User: How can a nanobody grip a mostly helical surface where leucines and alanines lie among glutamines and charged side chains? The target is a DUF982 domain-containing protein from Rhizobium sp. BK313.

Target sequence: MTNETIKSKMISKYLGKLGIVLDSTDLAVCQRAFDAILLKWNIARDNEDAEQTAATIIALYQQGIHDEDKLVTLASPHPQRK

Starting nanobody: QVQLVESGGGLVQPGGSLRLSCAASGFTIGDRIMSWVRQAPGEGFEWVSSIVPDGEIVDGDSAKGRFTTSRDDAKNTLYLQMSNLQPEDTGVYYCATLSVMRYQPPQQSWGQGTQVTVSS

A model of the two together, with the target as the first chain:
């Protein structure tokens, strides 16, 4: 797998678009949450929904949410009122 | 114009209780992720809790067993009921919202914060 192909699957692709820099520990947590959501919701990586998921995860991380499972819960796509 | 105004902070003795309020205007709080975040002097932000539009509450470690988050949609107000407060809970408590729209970066809005001081 080429370096460009690996980069296109990484949340770091979307950090550049947002102008945000995270250290390697922060990035790893966000990456795991991103991969988990995309897999669970069957979201294609070059999709606008993937971009929104990445941006949402990063925003939640900046609010102090550093737990992978909680990022997955909060950033999942379905805010329907019960 | 999105606005969030926190209130209800103050000075309490250890073991005491407070209820914080966050009055929101310019949007419907039931449509967004709403969060309580706190900052002790000289520290980074510590997430306290969030409530998602469907009403599910997600608590941080500091909230479990002592703090209860709730939302009153009729008053467009977020609440944090804090009990058994200890000195380490001292800090500024912020209400924050997160809005996500396709083709745009997510928008965060934060209130000015309300001070909570726990001291004998």
């Amino acid at each position: 797998m080429t370096n460009e192909t690996i980069k296109s699957k990484m949340i770091s692709k979307y950090l550049g678009k947002l102008g945000i820099v995270l250290d390697s520990t922060d990035l790893a947590v966000c990456q795991r949450a991103f991969d988990a959501i995309l897999l669970k919701w069957n979201i294609a990586r070059d999709n606008e929904d993937a971009e929104q998921t990445a941006a949402t995860i990063i925003a939640l991380y900046q609010q102090g949410i550093h737990d992978e499972d909680k990022l997955v819960t909060l950033a999942s796509p379905h805010p329907q009122r019960k | 114009q999105v606005q969030l105004v926190e209130s209800g902070g103050g000075l309490v003795q250890p073991g005491g209780s407070l209820r914080l309020s966050c009055a929101a205007s310019g949007f419907t709080i039931g449509d967004r992720i709403m969060s309580w975040v706190r900052q002790a002097p000289g520290e980074g932000f510590e997430w306290v809790s969030s409530i998602v539009p469907d009403g599910e509450i997600v608590d941080g470690d500091s909230a479990k067993g002592r703090f209860t988050t709730s939302r009153d949609d009729a008053k467009n107000t977020l609440y944090l009921q804090m009990s058994n407060l200890q000195p380490e809970d001292t800090g500024v408590y912020y209400c924050a919202t997160l809005s996500v729209m396709r083709y745009q970066p997510p928008q965060q809005s934060w209130g000015q914060g309300t001070q909570v001081t726990v001291s004998s």

Expert: It has to cover the nonpolar patches while giving nearby polar groups a partner or access to water. All structures and binding outcomes here are computed, not measured. Numbering is sequential along each chain rather than by an antibody scheme. Each variant is compared with the parent sequence, the best design so far, and its replacements carry forward only if it ranks better.

User: What does S35R/Y103L do to the nanobody? S35 in CDR1 grazes target Q63, and Y103 in CDR3 rests against target E48.

Expert: The variant ranks far worse and cannot be placed reliably on the target. Arginine may be too large for position 35, but the two replacements are not tested separately.

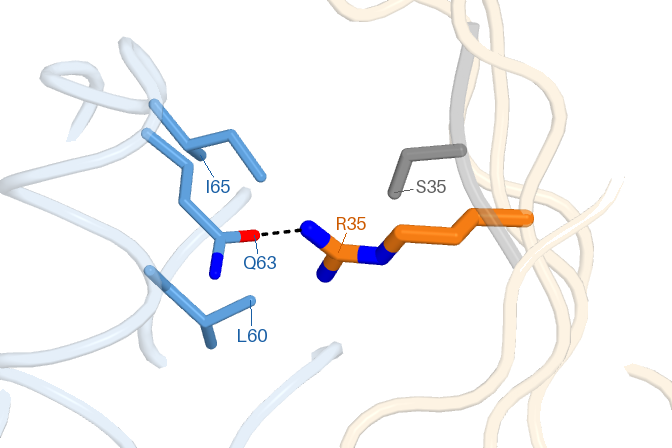
S35R near target L60, Q63 and I65, with the old side chain gray, the new one orange and target residues blue. Throughout, dashed lines are the polar contacts of just the one model drawn; only those that persist from model to model count as bonds in the text.

User: What about P53Q in CDR2? The proline lightly brushes target Q80 and R81.

Expert: Predicted binding is essentially unchanged. Glutamine lies against target H78, a contact that seems to bring no net benefit.

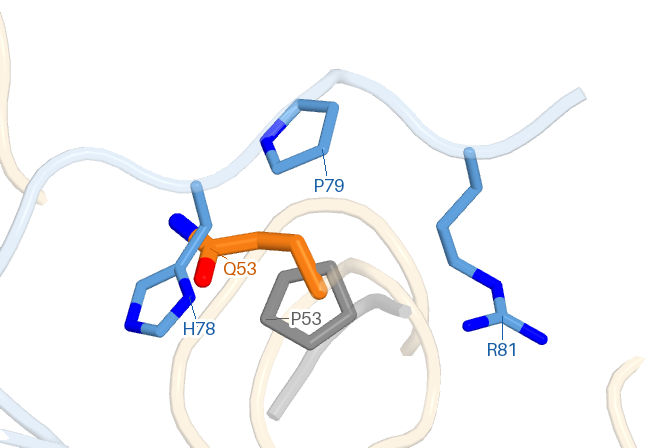
P53Q with target H78, P79 and R81.

User: V100 in CDR3 contacts target Q52 and T56. How does V100T fare?

Expert: It ranks about the same. Threonine keeps only the contact with target T56, and its valine-like shape probably makes it an adequate substitute.

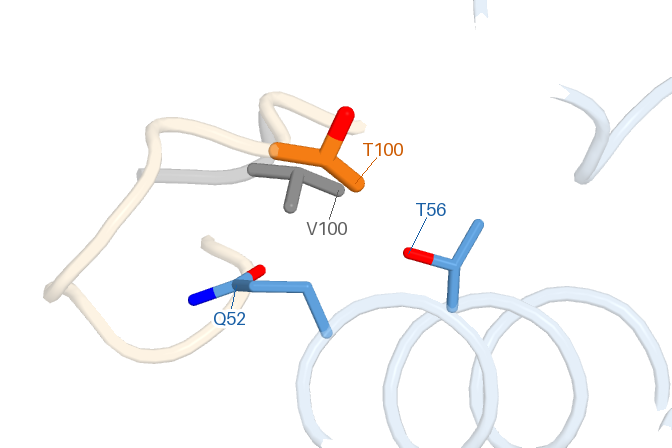
V100T beside target Q52 and T56.

User: And P53N/A96T? P53 skims target Q80 and R81, while A96 in CDR3 just reaches target Q63.

Expert: The ranking hardly moves. Asparagine grazes target H78 and threonine grazes target Q63, so both remain marginal to the interface.

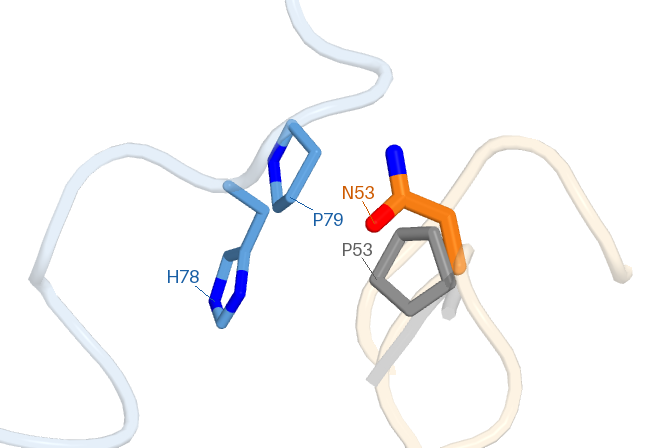
P53N near target H78 and P79.

User: R102 in CDR3 forms a salt bridge with target D49. What happens with R102K?

Expert: The variant is predicted to bind about as tightly. Lysine preserves the bridge, suggesting that either positive side chain serves, although binder V100 loses contact with target Q52.

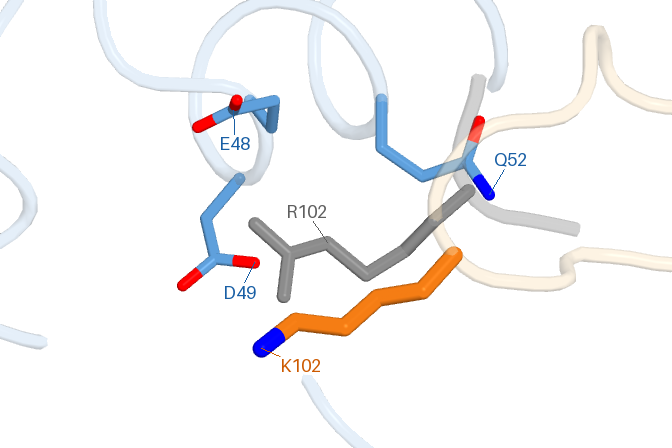
R102K with target E48, D49 and Q52.

User: What about S35D/S50M? S35 is at the edge of target Q63, and S50 in CDR2 sits against target L74.

Expert: Predicted binding is greatly reduced, and no dependable binding geometry emerges. Burying a charge at 35 or crowding the target leucine with methionine could each be responsible.

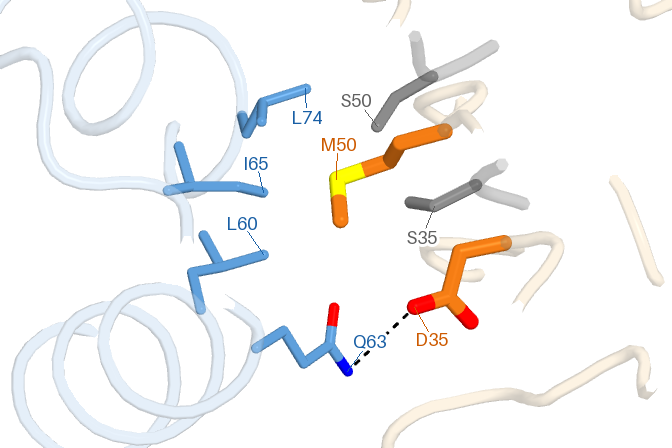
S35D/S50M among target L60, Q63, I65 and L74.

User: And S50R/P106F? S50 meets target L74, and P106 in CDR3 meets target A55.

Expert: This ranks far worse, with the nanobody's placement uncertain. Both replacements put bulky groups where compact residues meet the target, so either may obstruct the fit.

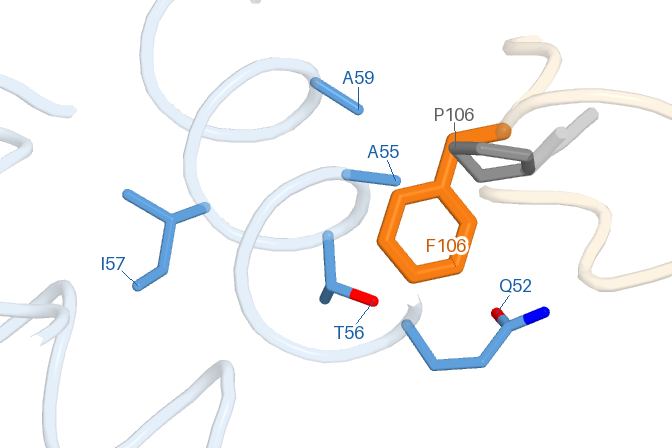
P106F near target Q52, A55, T56 and A59, with the variant overlaid on the parent's pose.

User: What does P106N do, at that same contact with target A55?

Expert: It leaves predicted binding about level. Asparagine still touches target A55, so proline appears dispensable. Elsewhere, binder D54 gains contact with target P79, while binder V100 leaves target Q52 and T56.

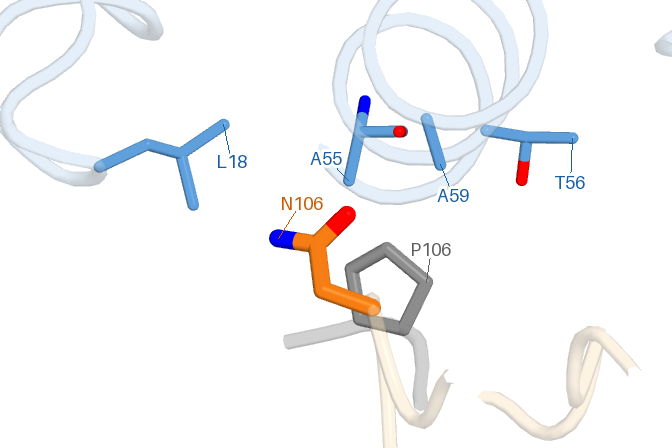
P106N with target L18, A55, T56 and A59.

User: L98 in CDR3 lies against target A59 and L60. How does L98Y compare?

Expert: It is predicted to bind more weakly, and its contacts cannot be assigned with confidence. Tyrosine's ring and hydroxyl may suit this small aliphatic patch poorly.

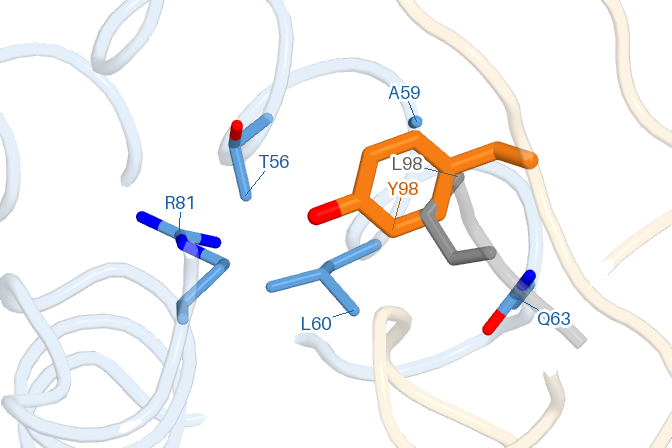
L98Y near target T56, A59, L60, Q63 and R81.

User: What about V52I/P106T? V52 in CDR2 touches target L74, and P106 touches target A55.

Expert: This variant ranks better and becomes the parent sequence. Isoleucine keeps target L74 and extends to H78, while threonine stays against target A55. Extra nonpolar contact or a less constrained CDR3 backbone might help, but neither replacement can take the credit alone.

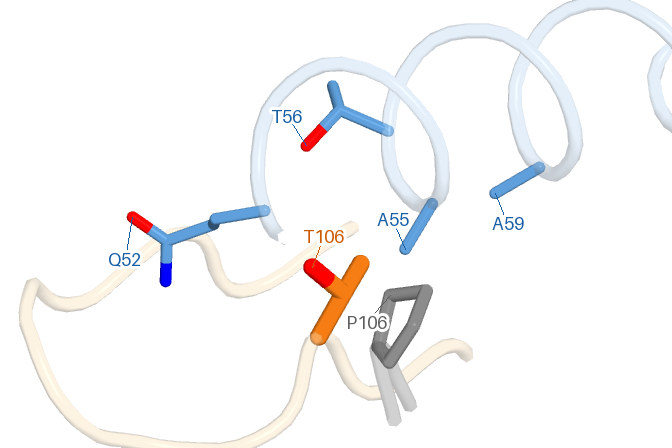
P106T beside target Q52, A55, T56 and A59.

User: A96 has only a glancing contact with target Q63. What comes of A96Q?

Expert: Predicted binding is reduced. The new glutamine presses against target Q63 and hydrogen-bonds to it, but binder Q108 loses its hydrogen bond to that residue and framework W110 loses its contact there. The new interaction apparently displaces more useful ones.

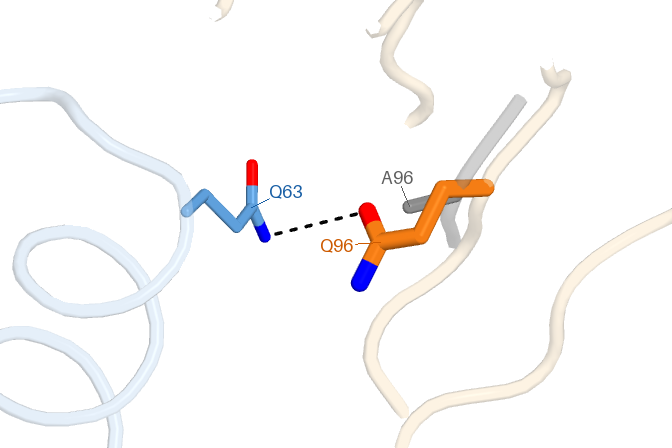
A96Q with target Q63.

User: And Y103T, where the tyrosine leans on target E48?

Expert: There is no real change in rank. Threonine makes no lasting target contact, and a salt bridge between binder D61 and target K70 also disappears. The aromatic contact therefore seems to contribute little.

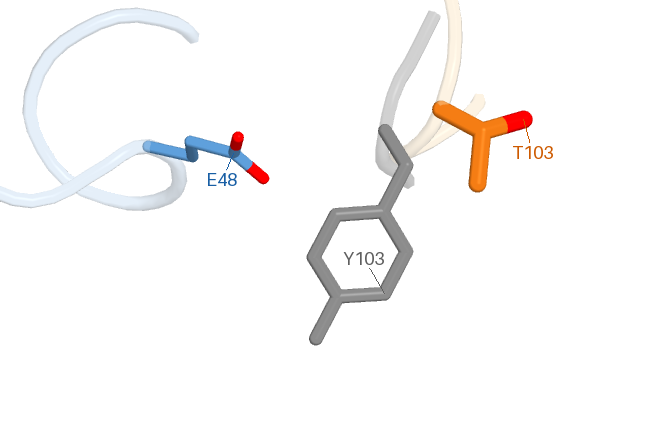
Y103T near target E48.

User: Binder I52 spans target L74 and H78. What does I52Q do?

Expert: Predicted binding holds steady. Glutamine retains target L74 but not H78, and the bridge from binder D61 to target K70 is lost. Position 52 apparently need not be strictly nonpolar, though the parent sequence keeps isoleucine.

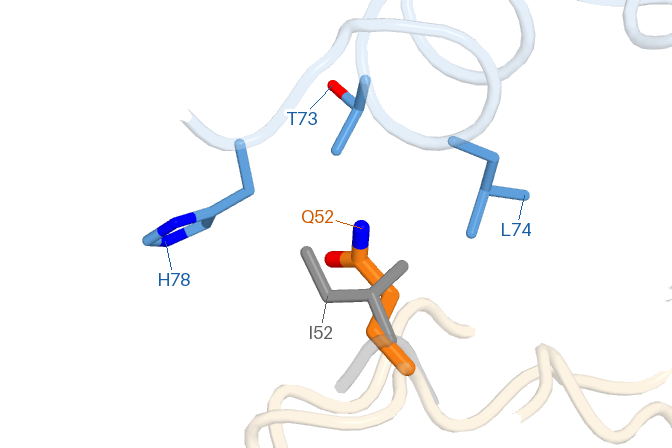
I52Q with target T73, L74 and H78.

User: D54 in CDR2 only brushes target P79 and Q80. How about D54E?

Expert: The variant is predicted to bind more tightly, and E54 joins the parent sequence. Glutamate rests against target H78, which binder I52 gives up, and forms a salt bridge with target R81. The extra methylene probably brings the same negative charge within reach of the arginine.

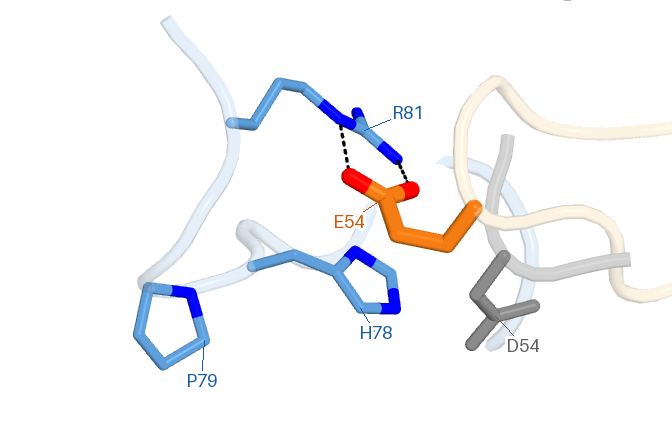
D54E beside target H78, P79 and R81.

User: What about D31S in CDR1? The aspartate has no persistent target contact.

Expert: It ranks worse. Serine has no lasting contact either. Binder I33 and V100 gain contacts with target L74 and T56, respectively, but binder E54 loses its bridge to target R81. D31 may support that bridge indirectly, through loop shape or electrostatics; its own contacts offer no explanation.

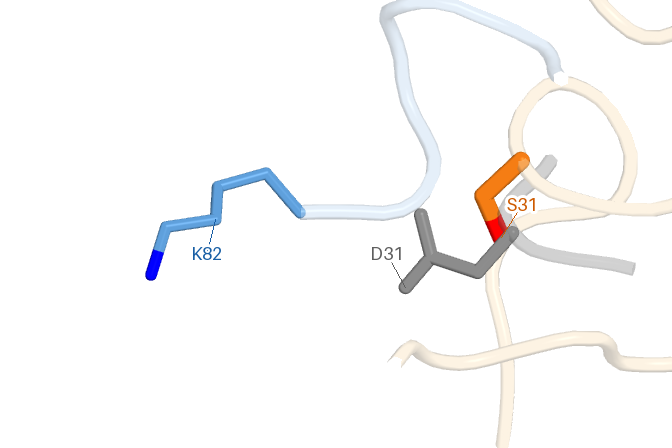
D31S with target K82.

User: And L98I, where leucine covers target A59 and L60?

Expert: Predicted binding is improved, making this the new parent sequence. Isoleucine touches the same target residues, so the contacts alone do not explain the gain. Given the tyrosine result, a plausible reading is that this patch prefers an aliphatic side chain and is sensitive to its branching.

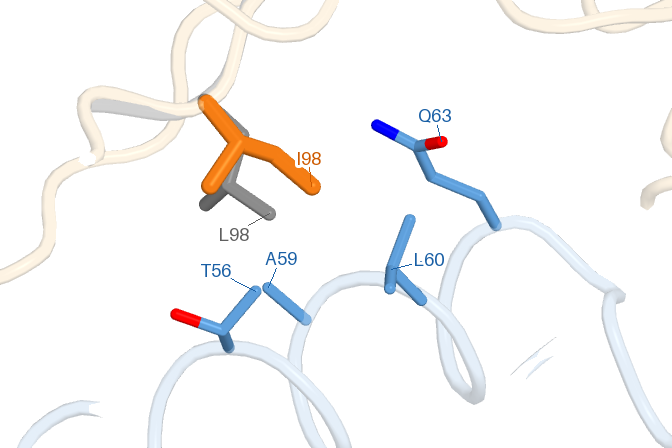
L98I among target T56, A59, L60 and Q63.

User: What happens with M101Q/R102D in CDR3? M101 makes a backbone hydrogen bond with target Q52. R102 pairs with target D49 and shares a backbone-to-backbone hydrogen bond with target K82.

Expert: The variant is predicted to bind far more weakly. Neither new residue holds a target contact, and binder V100 parts from target R81, although binder Q108 gains a hydrogen bond to target Q62. Repulsion between the new aspartate and target D49 is a likely cause, consistent with lysine being tolerated, but M101Q may contribute.

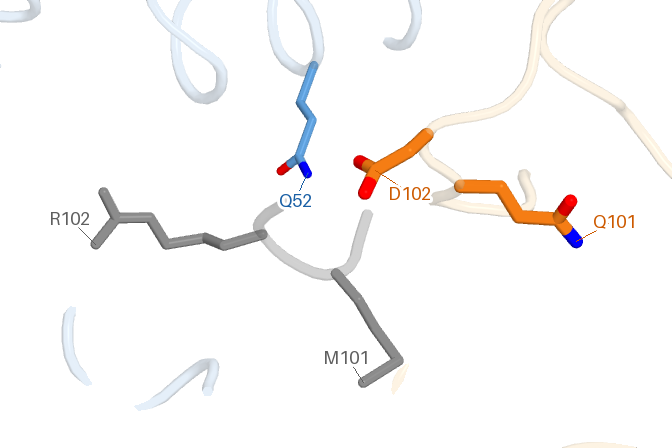
M101Q/R102D near target Q52, with the parent binder overlaid on the variant's pose.

User: E54 touches target H78 and pairs with target R81. What does E54L do?

Expert: It ranks far worse. Leucine contacts target P79 instead and cannot form the salt bridge. Binder I52 shifts from target L74 to H78, while binder V100 and R102 lose their links to target R81 and K82, respectively. Target R81 now pairs with binder D73 but also lies near the like charge of binder R71. Together with D54E, this suggests that position 54 needs both charge and reach.

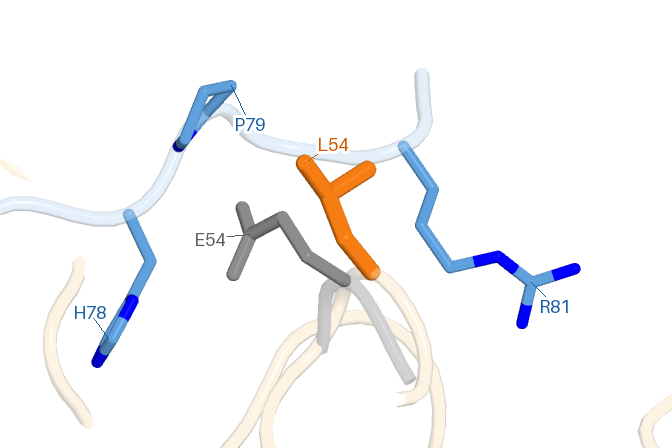
E54L with target H78, P79 and R81.

User: Which design comes out best overall?

Expert: The one carrying V52I/D54E/L98I/P106T. It ranks far better than the starting nanobody, and its interface is predicted with confidence.

Final sequence: QVQLVESGGGLVQPGGSLRLSCAASGFTIGDRIMSWVRQAPGEGFEWVSSIIPEGEIVDGDSAKGRFTTSRDDAKNTLYLQMSNLQPEDTGVYYCATISVMRYQPTQQSWGQGTQVTVSS

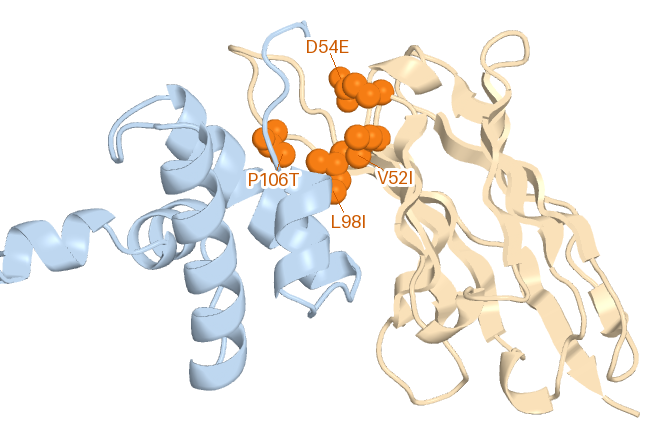
The final complex, with the target pale blue, the binder pale orange and side chains that differ from the start as orange spheres.

User: What does this target want from a binder?

Expert: The predictions favor closely fitted nonpolar contacts flanked by complementary charges. The clearest preferences are isoleucine at binder position 98, against target A59 and L60, and glutamate at 54, reaching target R81. A positive residue at 102 complements target D49, and binder D31 is worth keeping despite its lack of steady contact.

In the modelled interface, binder S50, I52 and V58 cover target L74, and framework W47 lies across target G64, I65 and K70. Target Q63 has hydrogen bonds with binder S35 and Q108, with binder V37 and W110 alongside, while binder M101 and Q104 make backbone hydrogen bonds with target Q52. Binder positions 52, 53, 100, 103 and 106 tolerate the uncharged polar replacements tried.

The predictions disfavor tyrosine at 98, leucine at 54 and a glutamine at 96 that competes for target Q63. Large or charged residues at 35 and 50 and a negative charge at 102 also look risky, though that evidence comes only from paired replacements.